An arginine on a helix of this Bacillus DUF2441 domain-containing protein is the landmark of the site, where framework, CDR1 and CDR3 residues of the starting nanobody meet. All structures and binding effects described here come from computer models of the interface, and none has been measured.

The target sequence, possibly one domain of the protein, is: MDKIYHIRNTAIHNEMKQGEIIQCGQELNPFMAPYYKDDMYFSSNQAHLIRLLGYYWHFARETAFEEVRKESFPSLPSRHKCLFATSEEGLRYWIEEFNHPKYQVAEIQVAGEVFKGDASFVNGQGLSLNTVKQKAERYWNGESLDNSKIEYLIDGEVQIVKILNEKDIKQLLKLN

The starting nanobody is: EVQLVESGGGLVQAGGSLRLSCVASGIPFSVFGMAWYRQPPGNERDWVATIYGSETNYADSVKGRFTVSRDNAKNTLYLQMNSLEPEDTATYYCWDDFDKIWGQGTLVTVSS

Residues are numbered sequentially along each chain, not by an antibody scheme, and that arginine is R51. Nearby, binder F32 and F98 rest against target Y55. CDR2 meets the target loop around I12, while binder K100 and several aromatic residues meet the stretch around target P101. Each round mutates the parent sequence, meaning the best nanobody so far.

Round 1 combines G26E, F29Y and Y52T. Binder G26 grazes target N45, A47 and H48, F29 has no consistent partner, and Y52 lies against target I12 and H13 while hydrogen-bonding to the P30 backbone. The set is predicted to be harmless, but it brings no gain and is not kept. E26 still grazes the helix, Y29 brushes target R51, and T52 only skims I12. The tyrosine's contacts appear dispensable, unless the other mutations compensate.

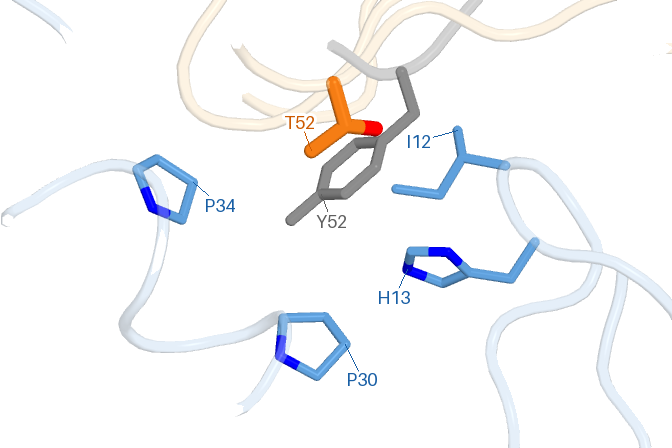
Y52T beside target I12, H13, P30 and P34, with the old side chain gray, the new one orange and target residues blue. Each close-up shows one of several predicted models, with close polar atoms joined by dashes; the discussion ignores those that don't recur across predictions.

Round 2 makes G33P in CDR1, where the glycine hardly reaches target I12. This is predicted to be very helpful, and it enters the parent sequence. The proline packs against I12, and binder I27 gains a backbone hydrogen bond with target H48, although packing on target P34 by F32 and on H13 by Y52 is lost. The ring probably fills a small gap while stiffening the loop.

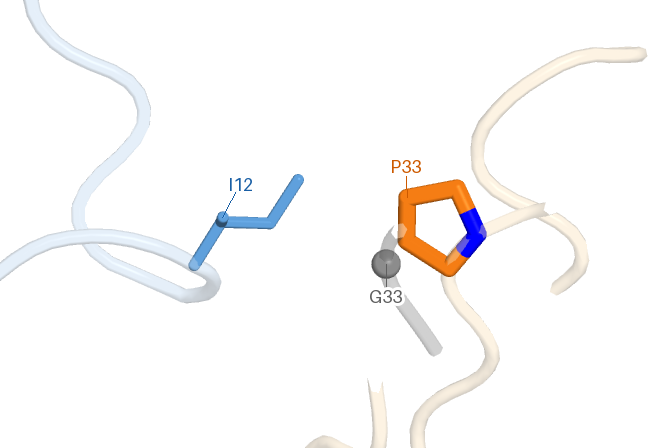
G33P next to target I12.

Round 3 brings G26H, P28L and K100D. Binder G26 shares a backbone hydrogen bond with target H48, and P28 sits among M40, H48, R51 and L52. K100 lies on target N99 and hydrogen-bonds to H100 and the backbone of the target's own F98. Together the mutations are predicted to be very harmful. No reliable binding pose emerges, so there are no new contacts to read. A reshaped CDR1, the reversed charge at position 100, or both could be responsible.

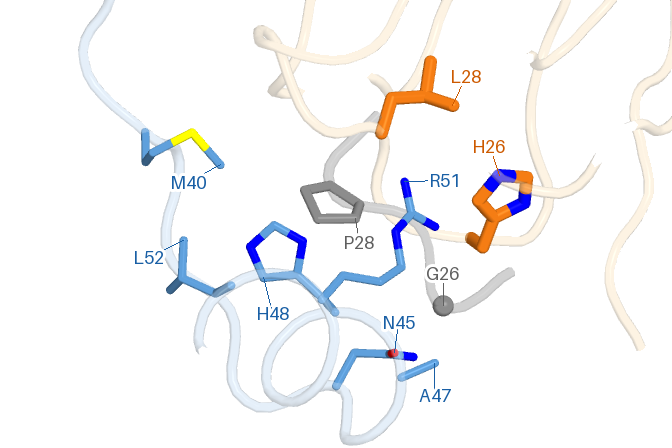
P28L and G26H with target M40, N45, A47, H48, R51 and L52.

In round 4, N57K replaces a CDR2 asparagine that hydrogen-bonds to the backbone of target I12. Predicted to be helpful, it joins G33P in the parent sequence. The lysine bonds instead to the backbone of target T10 and H13. Its long, flexible chain likely carries the amino group to carbonyl oxygens that asparagine cannot reach.

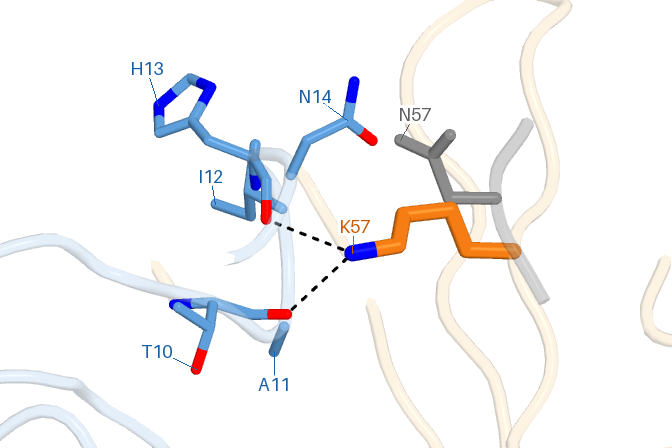
N57K beside the target loop from T10 to N14.

Round 5 tries P28S, S30V and W95S. Binder P28 still nestles among target M40, H48, R51 and L52, S30 brushes Y41, and W95 rests on target P101. The combination is predicted to be severely harmful, and the nanobody cannot be placed with confidence. Trading packed rings for serines plausibly removes too much nonpolar surface, but no single mutation can be blamed.

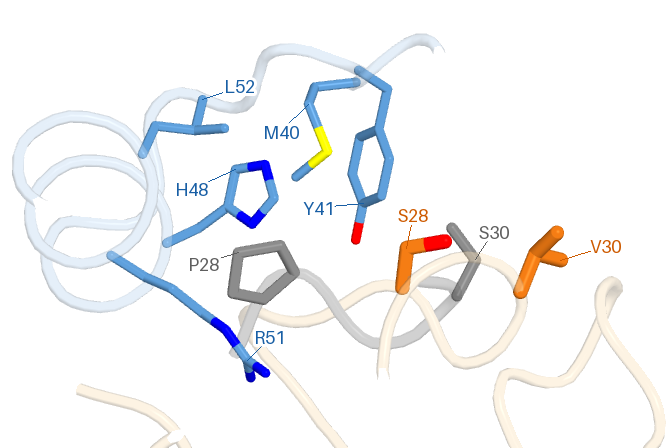
P28S and S30V with target M40, Y41, H48, R51 and L52.

Round 6 is T50W, at a CDR2 threonine that touches target A11 and hydrogen-bonds to its backbone. The mutation is predicted to be very harmful. Tryptophan gives up that bond and lies on I12, and the pose shifts, taking binder P28 away from target M40, R51 and L52. The space beside A11 seems to suit a small hydroxyl-bearing residue and to lack room for an indole.

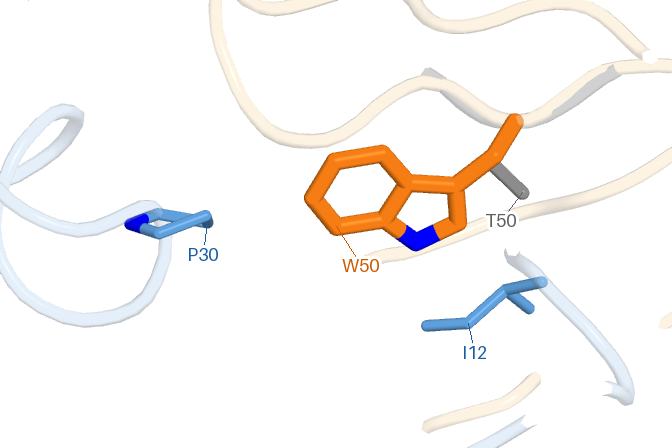
T50W near target I12 and P30, with the old binder laid onto the new pose.

Round 7 groups S30Y, P33L and K57S. Binder S30 lightly touches target Y41, P33 packs against I12, and K57 bonds to the T10 and H13 backbone. These changes are predicted to be strongly harmful. Y30 packs on target M40, Y41 and H48 and adds hydrogen bonds, L33 stays on I12, and S57 bonds to the I12 backbone. The pose moves, however, and P28 loses much of its packing. New contacts at one position apparently need not repay disruption elsewhere.

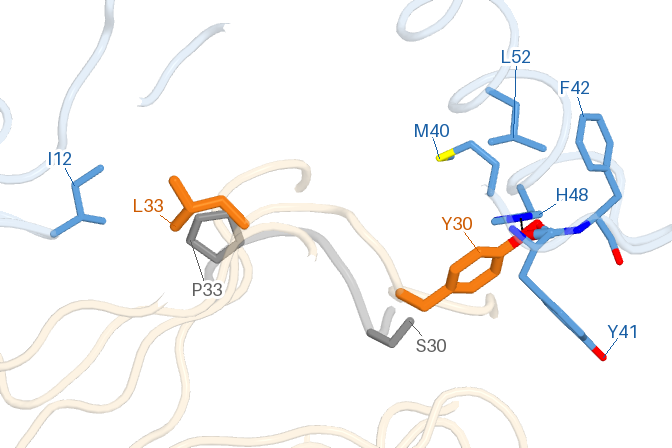
S30Y and P33L with target I12, M40, Y41, F42, H48 and L52.

Round 8 changes only the lysine that holds the backbone of target T10 and H13, through K57W. A large harmful effect is predicted. The tryptophan leans on I12 without making those hydrogen bonds, and binder D97 loses its bond to target N9. Nonpolar contact looks like a poor substitute for engaging this loop's backbone.

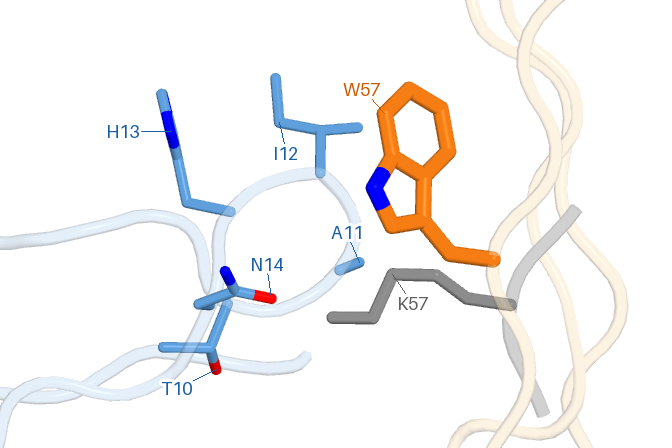
K57W beside target T10, A11, I12, H13 and N14.

Round 9, Y52F, removes the hydroxyl from a CDR2 ring resting on target I12. The change is predicted to be harmless, with no real difference, so the parent sequence keeps tyrosine. Phenylalanine also packs against I12, which suggests, in line with round 1, that the hydroxyl contributes little.

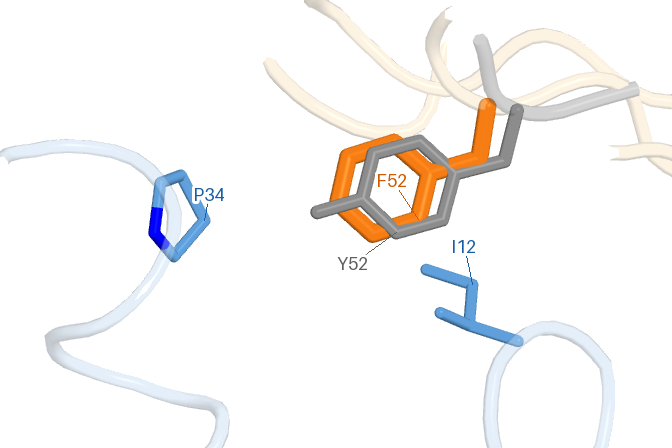
Y52F near target I12 and P34.

Round 10 introduces F29S, S54D and F98Y. Binder F29 and S54 have no lasting contact with the target, while F98 in CDR3 lies against target R51 and Y55. The trio is predicted to be helpful, and all three are carried forward. S29 now touches target M40, D54 remains free, and Y98 packs on Y55 and hydrogen-bonds to its backbone. CDR1 also resettles, with neighboring S25 gaining a backbone hydrogen bond to target N45 and P28 losing its packing on M40, R51 and L52. Either the new hydroxyl or this rearrangement could account for the gain.

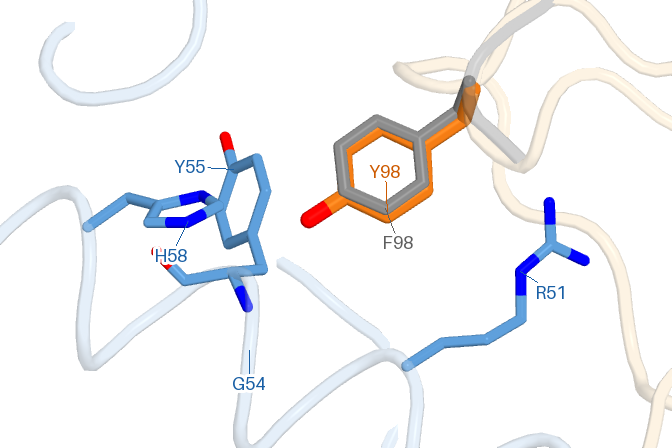
F98Y with target R51, G54, Y55 and H58.

Round 11 follows with Y98A, at the tyrosine that packs on and bonds to target Y55. This is predicted to be harmful. Alanine leaves Y55 and only grazes R51, and binder S25 and I27 lose their backbone hydrogen bonds. The ring probably helps seat the nanobody along the helix, in addition to making its own contacts.

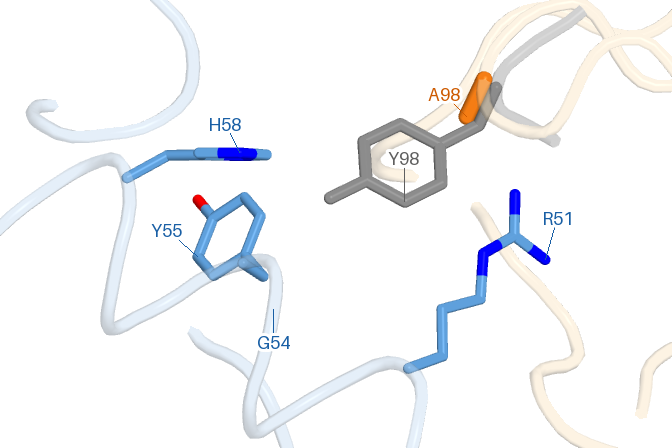
Y98A with target R51, G54, Y55 and H58.

Round 12 tests P33L alone, at the proline lying against target I12. It is predicted to be very harmful. Leucine still packs on I12, so that contact does not explain the result, but binder D97 loses its bond to target N9, and S25 its bond to N45. With both glycine and leucine faring much worse, proline's compact shape and restrained backbone are the likely advantages.

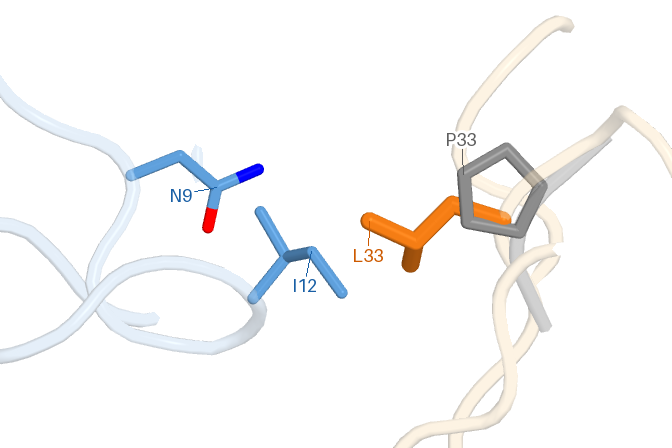
P33L near target N9 and I12.

Round 13 makes Y98W, again replacing the ring and hydroxyl that engage target Y55. The swap is predicted to be harmless, and the parent sequence stays as it is. Tryptophan lacks the backbone hydrogen bond but spreads across Y55 and H58. Broader aromatic packing may offset the missing bond.

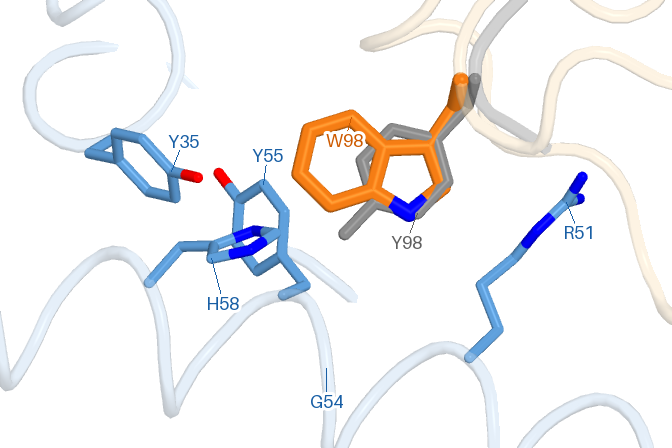
Y98W with target R51, G54, Y55 and H58.

Round 14 applies K100W to the CDR3 lysine that lies along target N99 and bonds to H100 and the F98 backbone. The result is predicted to be strongly harmful. Tryptophan packs against target E97, F98 and N99 but makes neither hydrogen bond, and binder S25 and I27 lose theirs too. The lysine's polar tip seems to matter more than the surface covered.

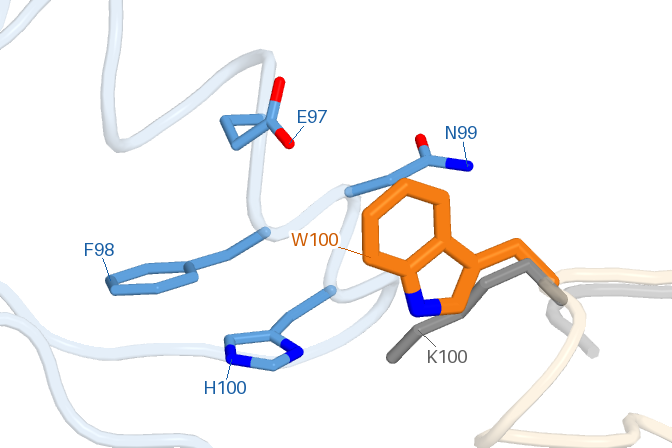
K100W beside target E97, F98, N99 and H100.

Round 15 combines P28L, M34L and K57R. By now binder P28 only brushes target R51, M34 has no regular partner, and K57 holds the T10 and H13 backbone. Predicted to be harmless but no improvement, the set is not adopted. L28 grazes target Y41 and L34 stays out of contact, while R57 bonds to the A11 and H13 backbone and packs on I12 and H13. Arginine plausibly does lysine's job as another long, positive donor. P28L is tolerated here, but the parent sequence has changed too much to settle its role in round 3.

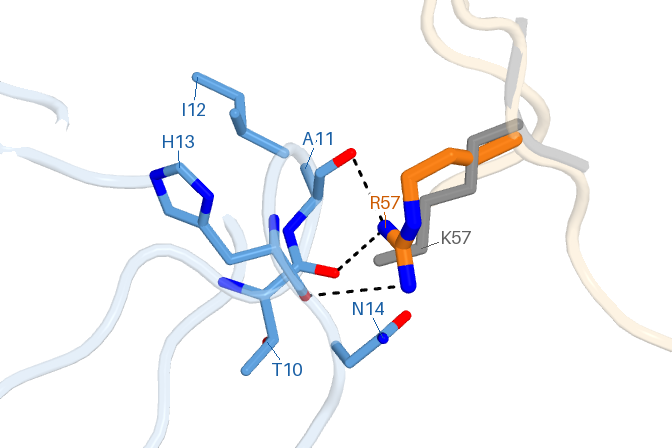
K57R beside the target loop from T10 to N14.

Round 16 makes F32W, K57H and Y98E. Binder F32 sits against target M40, R51 and Y55, K57 bonds to the T10 and H13 backbone, and Y98 engages Y55. The net effect is predicted to be harmful. W32 extends its packing to target H48 and L52, but H57 only skims A11 and I12, and E98 leaves Y55 to rest on R51 without a salt bridge. The losses at positions 57 and 98 could explain this, leaving the effect of F32W itself unknown.

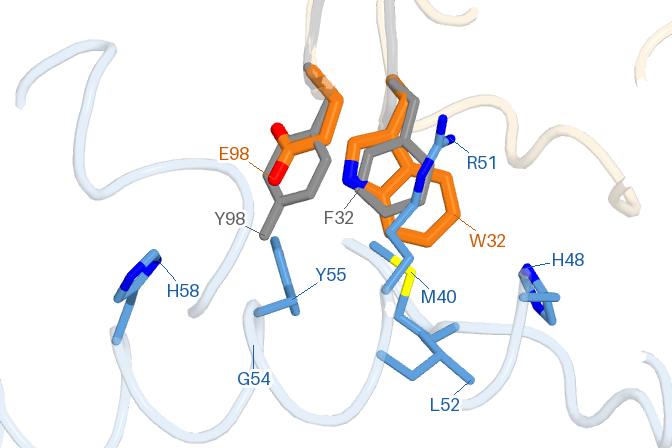
F32W and Y98E with target M40, H48, R51, L52, G54, Y55 and H58.

Round 17 is K100F, at the lysine that touches target N99 and bonds to H100 and the F98 backbone. The mutation is predicted to be very harmful. Phenylalanine packs on target F98 and N99 without the hydrogen bonds. Since this smaller ring fares poorly just as tryptophan does, loss of the charged donor is a likelier cause than bulk alone.

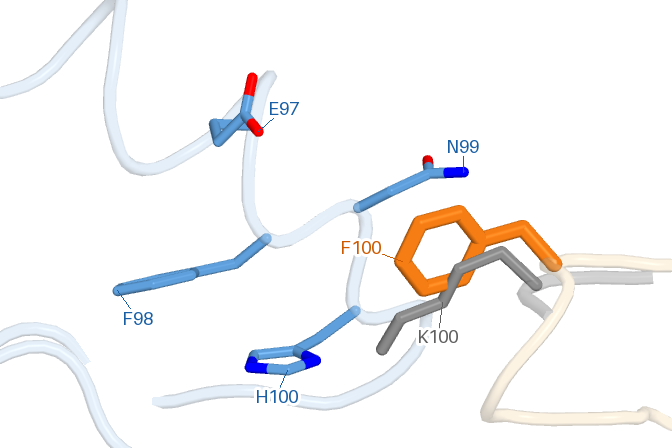
K100F beside target E97, F98, N99 and H100.

The best design is the parent sequence from round 10, which carries F29S, G33P, S54D, N57K and F98Y and is predicted to bind far better than the start.

Its sequence is: EVQLVESGGGLVQAGGSLRLSCVASGIPSSVFPMAWYRQPPGNERDWVATIYGDETKYADSVKGRFTVSRDNAKNTLYLQMNSLEPEDTATYYCWDDYDKIWGQGTLVTVSS

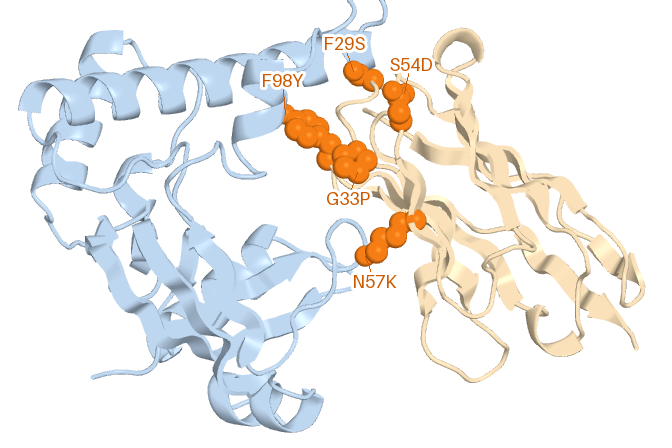
The whole final complex, with the target pale blue, the binder pale orange and side chains that differ from the start as orange spheres.

The predictions favor a binder that offers hydrogen bonds to the target's exposed backbone and an aromatic face to its helix. At the loop around target I12, that means proline at binder position 33, a small threonine at 50, and a long, positive donor at 57, either lysine or probably arginine. Position 100 favors lysine, reaching target H100 and the F98 backbone, and binder position 98 favors tyrosine or tryptophan against target Y55. In the final model, binder D96 and D99 form salt bridges with target R51, V31 and F32 pack against M40 and Y55, and Y37, W95 and W102 surround P101, although none of these is tested alone. Binder position 52 appears forgiving. The changes to avoid are bulky rings in place of the hydrogen-bonding residues at 50, 57 and 100, glycine or leucine at 33, and loss of the aromatic ring at 98.